# Shaping an antibody Fv against a Bacillaceae DUF370 domain-containing protein

The target, a DUF370 domain-containing protein: MYVHAGEDMMIRSNEIIAILERETVEYSQEIQKFLQHKEDLIINLSNGDFKSLIITQPHIYFSPIASSTLKKRLLDMKDHELMI

The starting Fv: VH: QLQLQESGPGLVKPSETLTLTCTVSGGSISSSRDRWVWIRQPPGKGLEWIGHIVDSGTAYYNPSLKSRVTVSVDTSKNQFSLKLNSVAATDTALYYCARVEIEELGVYSAIWGQGTLVTVSS VL: QSALTQPASVSGSPGQSITISCTGTSSDVRRFGYVSWYQQHPGKAPELMIYKNSNRPSGVSDRFSGSKSGNTASLTISGLQAEDEADYYCSSLRGIWKLVFGGGTKLTVL

Predicted structure:
């Protein structure tokens, strides 16, 4: 149901639209322009060294947790739900 | 060595438009990591970001000033400019230009001009 | 009111260490990323002292150090000297475009 996204922030797994790598933000002008239009909805969970972007509706989270780790956490939650 | 110099009028009448120019020397307005910034400081007060522009001409503004402010760049003259419409006494301030380099969404370096005082007075 | 809160003033004696805090208005939900610190002497332009929370530009004394934890950044000046008397500003990007400055802290060396 929830994934830990950094600090004590928990995000509902079904609200997650996409998880992007930091490099995508740094090297894609299209993503940067998208973020510009959404900057009031950005929540930074890092001390500056973010590793992933978690896009939800309505917020965008800058997470210190790698995208691969977040994706693994989501898969583990999905497997737990199927077993129960 | 990179240097920035503000130029423009020191006195502007209320309701008129303030225009300032920043001339860049010892470097060029060409890097996508660079932000060409206008910042002001009212007498005895703190620093306030006005806006900035990148080499492509895309500009970003402080929401509190956005309706009145325009920032522009002329890469062929190695200059960038501030235009602030409909000035009032509260726009009296020391105006700085700066080059700020951004890496990983953080300031990596910052070079400031000396500043120019603009007084808004009848 | 600035979104980055600093004390209005701090003071210390020569040789002491002092710390200036910089705190975002929301501690748990909307924090600032990397923080930079500027020193401004009277009549002079600000000068970058710390960038990316804790890095010093070339030529800045190692008496200046920075750290950040959660939504609070700190500038520490050790071995306080008379020339350290100045105004100090923290700064960060809110989102990716909004450059924000703290309200400033006047450091007095007694």
């Amino acid at each position: 149901m929830y994934v830990h996204a950094g600090e004590d922030m928990m995000i509902r797994s079904n609200e997650i639209i996409a998880i992007l790598e930091r490099e995508t933000v740094e090297y894609s002008q299209e993503i940067q322009k998208f973020l510009q239009h959404k900057e009031d909805l950005i929540i930074n969970l890092s001390n500056g060294d973010f590793k992933s972007l978690i896009i939800t509706q309505p917020h965008i989270y800058f997470s210190p947790i790698a995208s691969s780790t977040l994706k693994k956490r989501l898969l583990d939650m999905k497997d737990h739900e199927l077993m129960i | 060595q990179l240097q920035l110099q503000e130029s423009g009028p020191g006195l502007v009448k209320p309701s008129e438009t303030l225009t300032l120019t920043c001339t860049v020397s010892g470097g060029s307005i060409s890097s996508s990591r660079d932000r060409w910034v206008w910042i002001r400081q009212p007498p005895g007060k703190g620093l306030e970001w006005i806006g900035h522009i990148v080499d492509s001409g895309t500009a970003y503004y402080n929401p509190s000033l956005k309706s009145r402010v325009t920032v522009s760049v002329d890469t062929s003259k190695n200059q960038f400019s501030l235009k602030l419409n409909s000035v009032a006494a509260t726009d009296t301030a020391l105006y700085y230009c700066a080059r700020v380099e951004i890496e990983e969404l953080g300031v990596y370096s910052a070079i400031w001009g000396q500043g120019t005082l603009v007084t808004v007075s009848s | 009111q600035s979104a980055l809160t600093q004390p209005a003033s701090v003071s210390g004696s020569p040789g002491q260490s002092i710390t200036i805090s910089c705190t975002g208005t929301s501690s748990d939900v909307r924090r600032f990323g990397y923080v930079s610190w500027y020193q401004q002497h009277p009549g002079k332009a600000p000068e970058l002292m710390i960038y990316k929370n804790s890095n010093r530009p070339s030529g800045v004394s190692d008496r200046f150090s920075g750290s950040k934890s959660g939504n609070t950044a700190s500038l520490t000046i050790s071995g306080l000297q008379a020339e350290d008397e100045a105004d100090y500003y923290c700064s960060s990007l809110r989102g990716i475009w909004k450059l924000v400055f703290g309200g400033g802290t006047k450091l007095t060396v007694l």

Binder residues are marked HC (heavy chain) or LC (light chain), and unmarked residues belong to the target. Numbering runs sequentially along each chain rather than following an antibody scheme.

The site spans helices, strands and loops. In the starting model, CDR-L1 lies against E7, I43, N44, G48 and D49, while CDR-H3 meets R22 and the aromatic pair F50 and F62. CDR-L3 and CDR-H2 approach the helical surface around Q36.

Structures and outcomes alike come from computational prediction, with nothing measured in a laboratory.

## Design 1: LC D28G

As for LC D28G, the binder ends up with about the same predicted binding as its parent, the starting Fv. Neither aspartate nor glycine keeps a contact with the target from this CDR-L1 position. The parent is retained.

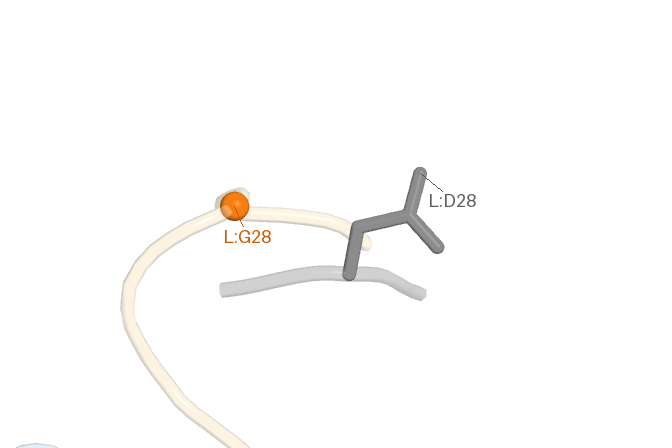
LC D28G, with the parent overlaid on the new pose, the old side chain gray and the new residue orange; target residues, otherwise blue, are too distant to appear. Only one of the repeated predictions is pictured each time, with dashes for its possible hydrogen bonds; the text counts only contacts that most of the models share.

## Design 2: LC R31T

What LC R31T produces is weaker predicted binding. The CDR-L1 arginine rests against E7 and N44 and forms a salt bridge with E7. Threonine probably lacks the reach and charge to replace it, although the variant cannot be placed reliably on the target.

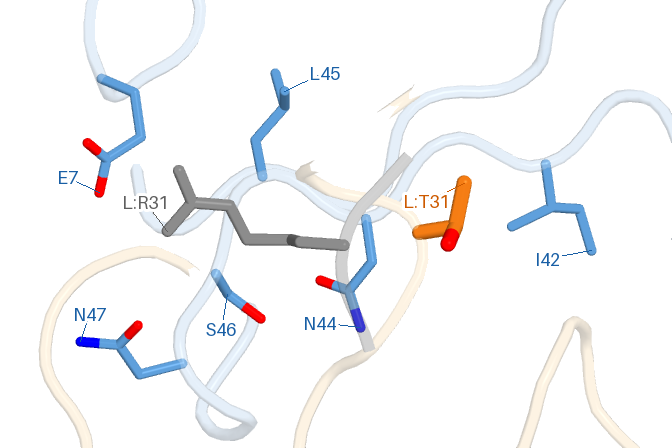
LC R31T overlaid on the parent's pose, near target E7, N44 and N47.

## Design 3: HC Y60F and LC I96F

Together, HC Y60F and LC I96F register a large predicted improvement on the parent. In CDR-H2, HC 60 loses its hydroxyl and shifts from Q36 to Q32 and K33. In CDR-L3, the isoleucine touches Q32, L35 and F62, whereas LC F96 gives up L35 and adds V25, E26 and F50. Nearby, HC R35 gains a hydrogen bond to Q32, and HC V54 and HC T58 settle against Q29.

The larger LC side chain plausibly fills a hydrophobic patch more completely, but neither mutation can be credited alone. Both are carried forward.

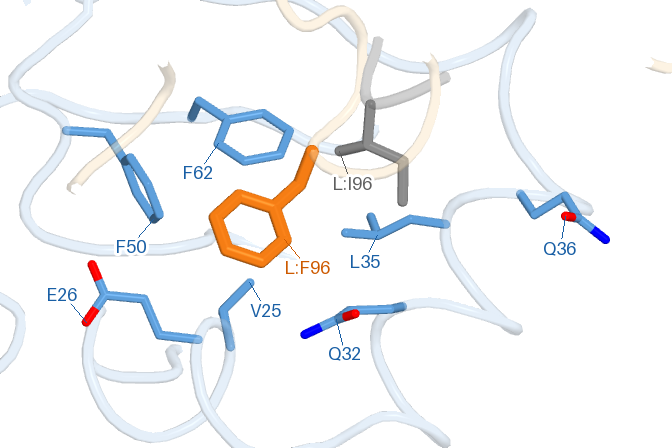
LC I96F among target V25, E26, Q32, L35, F50 and F62.

## Design 4: LC G33N

Built from this new parent, the LC G33N variant is predicted to be much the weaker binder. The CDR-L1 glycine just grazes N44, N47 and G48. The asparagine variant has no dependable pose, so crowding or a strained loop can only be inferred.

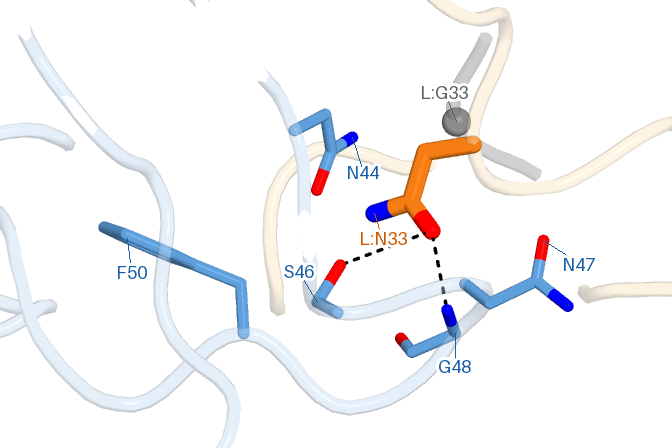
LC G33N beside target N44, S46, N47 and G48.

## Design 5: HC E104Y

With HC E104Y, the binder ends up binding far worse in the model. The CDR-H3 glutamate forms a salt bridge with R22, lies against D49 and hydrogen-bonds to E26 through its backbone. Tyrosine keeps only the packing against R22, and the bond from HC R35 to Q32 also disappears. A neutral ring appears to be a poor substitute for the charge pair.

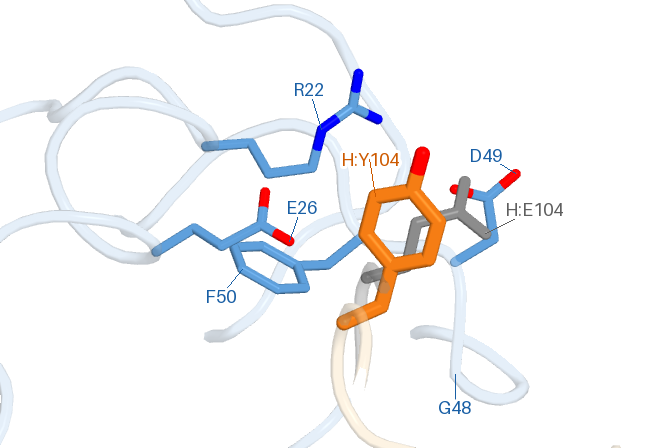
HC E104Y near target R22, E26 and D49.

## Design 6: HC R35V

What HC R35V produces is essentially unaltered predicted binding. Valine cannot make this CDR-H1 arginine's hydrogen bond to Q32, and some CDR-H2 contacts with Q29 and K33 are lost too. In exchange, HC R33 gains a salt bridge with E26 and a hydrogen bond to Y27, while HC S56 bonds to Q32. Gains and losses may cancel, and the parent keeps its arginine.

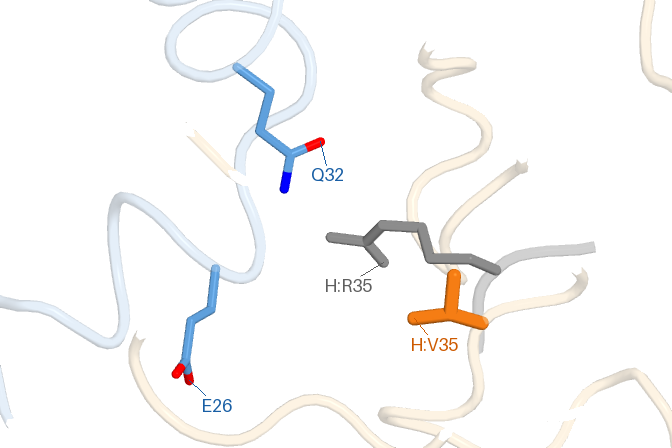
HC R35V with target E26 and Q32.

## Design 7: LC D28G

LC D28G, now made in the background of design 3, registers a predicted improvement on the parent. Again neither residue holds a target contact, and the bond from HC R35 to Q32 is lost, so the contacts do not explain the gain. Glycine may free CDR-L1 in a way that pays only after the earlier mutations. This design becomes the parent.

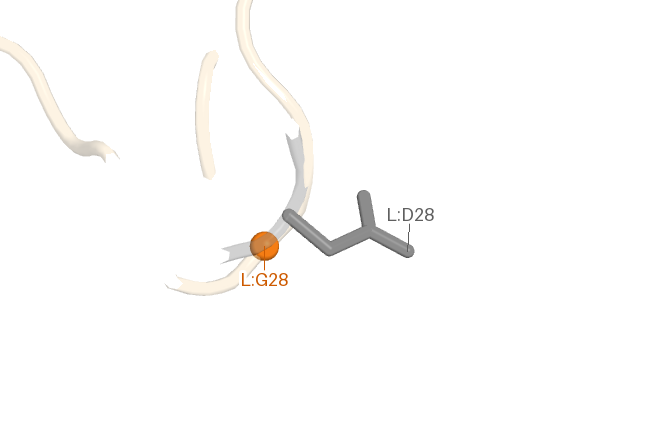
LC D28G, with no target residue near enough to draw.

## Design 8: LC G33N

Rebuilt from the updated parent, the LC G33N variant is again much the weaker binder by prediction. Where glycine brushes N44, N47 and G48, asparagine hydrogen-bonds to N44, but LC Y34 loses its packing against N47. The added side chain may disturb the loop's fit by more than its new bond repays.

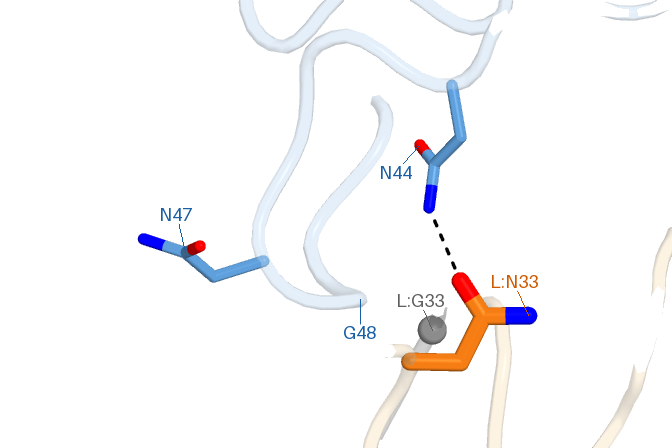
LC G33N against target N44, N47 and G48.

## Design 9: LC V29L

As for LC V29L, the binder is expected to bind worse. The CDR-L1 valine sits against M9, whereas leucine only skims M9, I43 and N44. HC R35 regains its bond to Q32 and LC W97 reaches I42, without making up the difference. The compact, beta-branched valine seems to seat the loop better.

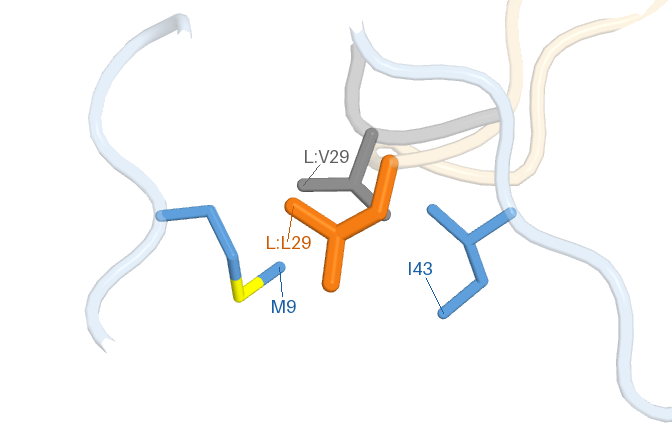
LC V29L next to target M9 and I43.

## Design 10: LC K98Y

What LC K98Y produces is far weaker computed binding. The CDR-L3 lysine forms a salt bridge with E39, which tyrosine hardly reaches. LC R31 also loses its backbone-to-backbone hydrogen bond with N44, suggesting that the charge pair helps position the light chain more widely.

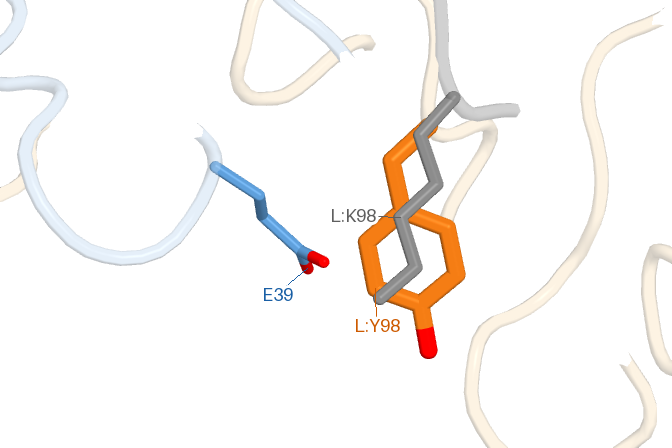
LC K98Y facing target E39.

## Design 11: LC G33F

LC G33F registers a large predicted regression from the parent. A bulky ring replaces the glycine that passes close to N44, N47 and G48. The resulting pose is uncertain, but poor results with both polar and nonpolar replacements suggest a problem of space or backbone shape.

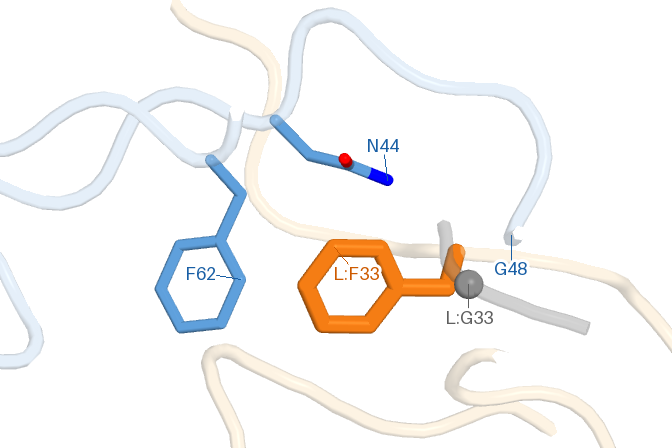
LC G33F near target N44, G48 and F62.

## Design 12: LC F32Y

Built from the same parent, the LC F32Y variant is modelled as the weaker binder. Both residues hydrogen-bond to N44 through the CDR-L1 backbone, so the contacts leave the cost of the added hydroxyl unexplained.

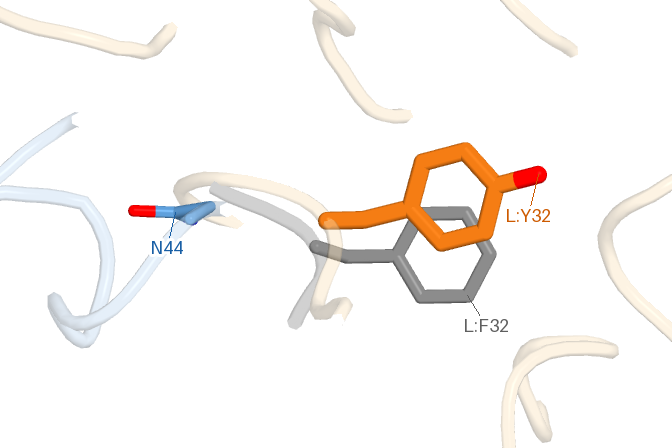
LC F32Y beside target N44.

## Design 13: LC F32H

With LC F32H, the binder ends up with worse predicted binding. Histidine loses the backbone bond to N44 and only brushes N44 and S46. LC R31 stops packing against N44, although HC R35 recovers its bond to Q32. Both replacements at LC 32 are more polar than phenylalanine, so a plain hydrophobic ring may support the loop best.

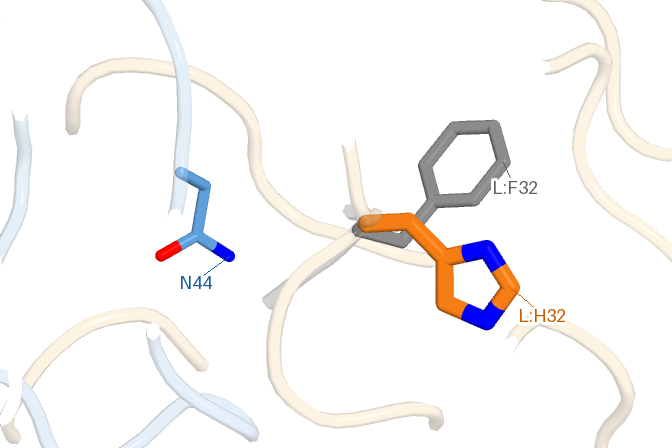
LC F32H beside target N44.

## Design 14: HC F60Y and LC G33F

What HC F60Y and LC G33F produce together is far weaker predicted binding. The first restores a hydroxyl to the ring lying against Q32 and K33, and the second adds bulk beside N44, N47 and G48. No trustworthy pose emerges. LC G33F is very costly alone and could account for the result, leaving the effect of HC F60Y unknown.

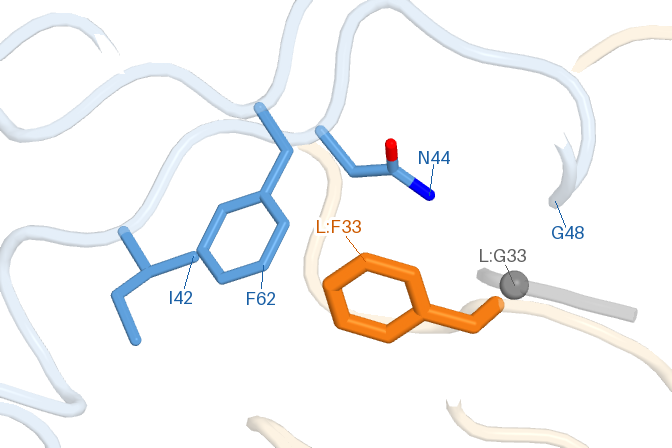
LC G33F with target I42, N44, G48 and F62.

## Design 15: LC R31E

LC R31E registers a predicted regression from the parent. Arginine's salt bridge with E7 and its packing and backbone bonds with N44 vanish, and glutamate finds no lasting partner. LC R30 takes over the bridge to E7 and touches S46 and N47, which apparently compensates incompletely. As with threonine, the likely cause is the loss of a long, positive side chain beside an acidic residue.

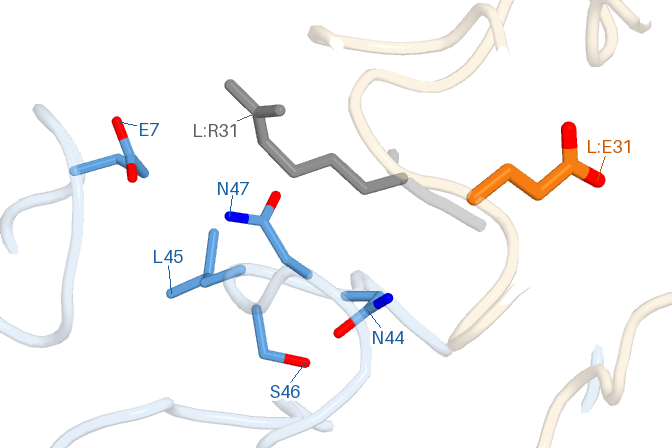
LC R31E near target E7, N44, S46 and N47.

## Design 16: HC T58Q

The HC T58Q variant, built from the parent, is predicted to be much the weaker binder. Glutamine keeps the CDR-H2 threonine's packing against Q29 and K33 and adds a hydrogen bond to the Q29 backbone. However, HC V54 leaves Q29, HC F60 slides from K33 to Q36, and LC F96 loses V25. The longer side chain seems to displace its well-packed neighbours.

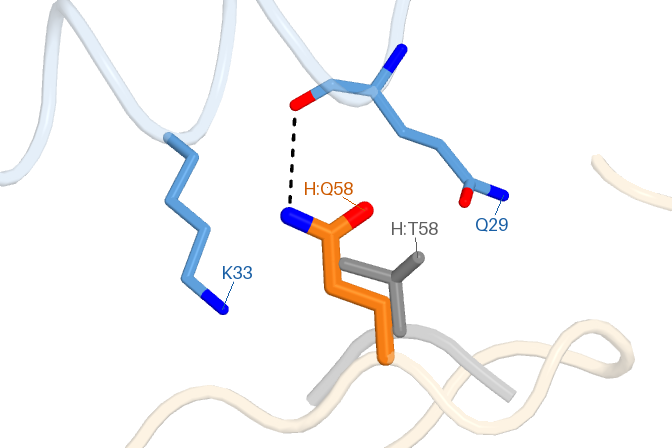
HC T58Q with target Q29 and K33.

## Design 17: LC V29W

As for LC V29W, the binder ends up binding worse in the model. Tryptophan gives up valine's contact with M9 for a glancing touch on N44, and LC R31 no longer rests against N44. Like leucine, it may be too large to sit well here.

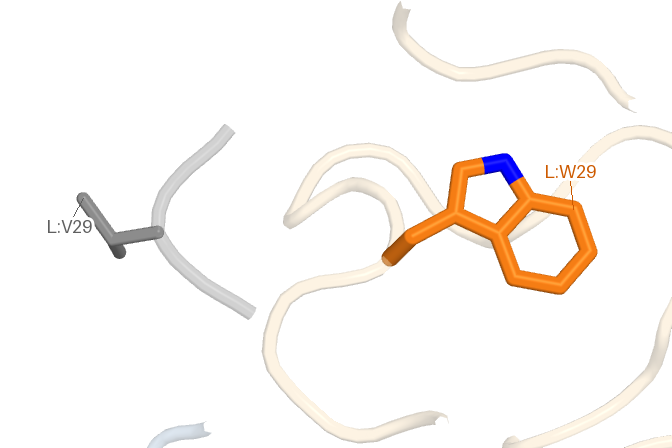
LC V29W, with the parent overlaid on the new pose and no target residue near enough to draw.

## Design 18: HC V54Y

What HC V54Y produces is tighter predicted binding. The CDR-H2 valine touches only Q29, while tyrosine lies against both Q29 and Q32 and hydrogen-bonds to Q32. A broad ring with a polar tip plausibly suits these helical glutamines, which offer both packing surface and amide partners. The mutation is kept.

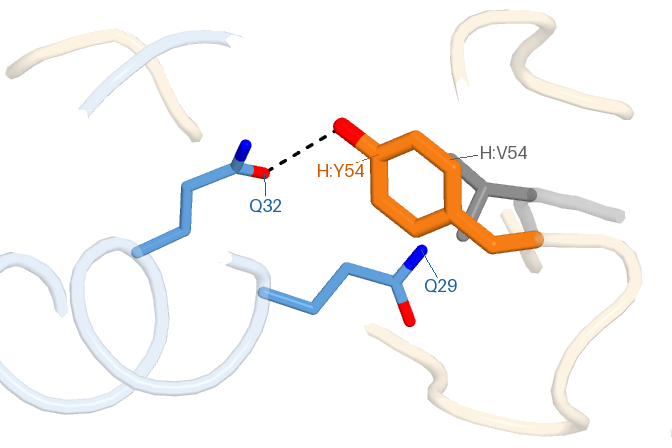
HC V54Y against target Q29 and Q32.

## The resulting Fv

Design 18 is the best overall. It carries HC V54Y, HC Y60F, LC D28G and LC I96F, has a confidently modelled interface, and is predicted to bind far better than the starting Fv.

Its sequence: VH: QLQLQESGPGLVKPSETLTLTCTVSGGSISSSRDRWVWIRQPPGKGLEWIGHIYDSGTAFYNPSLKSRVTVSVDTSKNQFSLKLNSVAATDTALYYCARVEIEELGVYSAIWGQGTLVTVSS VL: QSALTQPASVSGSPGQSITISCTGTSSGVRRFGYVSWYQQHPGKAPELMIYKNSNRPSGVSDRFSGSKSGNTASLTISGLQAEDEADYYCSSLRGFWKLVFGGGTKLTVL

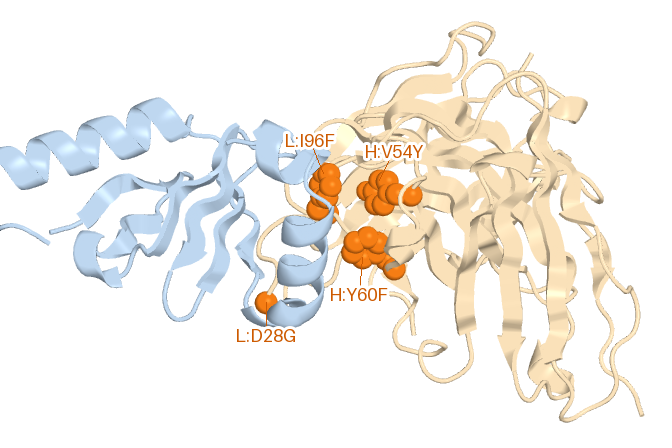
The whole complex, with the target pale blue, the binder pale orange and side chains that differ from the start as orange spheres.

## What the target wants from a binder

The predictions favor aromatic residues against the helical surface and the adjoining hydrophobic patch. These are tyrosine at HC 54 for Q29 and Q32, and the jointly introduced phenylalanines at HC 60, for Q32 and K33, and LC 96, for V25, F50 and F62. Around them, they favor complementary charges: HC E104 for R22, LC R31 for E7 and LC K98 for E39.

CDR-L1 appears to work largely by presenting its backbone to N44. It fares best with valine at LC 29, phenylalanine at LC 32 and glycine at LC 33, and with glycine at LC 28 once HC F60 and LC F96 are present.

The predictions disfavor breaking those charge pairs, enlarging LC 29, LC 33 or HC 58, and making LC 32 more polar. At LC 33 and HC 58, even a new hydrogen bond accompanies much weaker predicted binding when neighbouring packing is lost.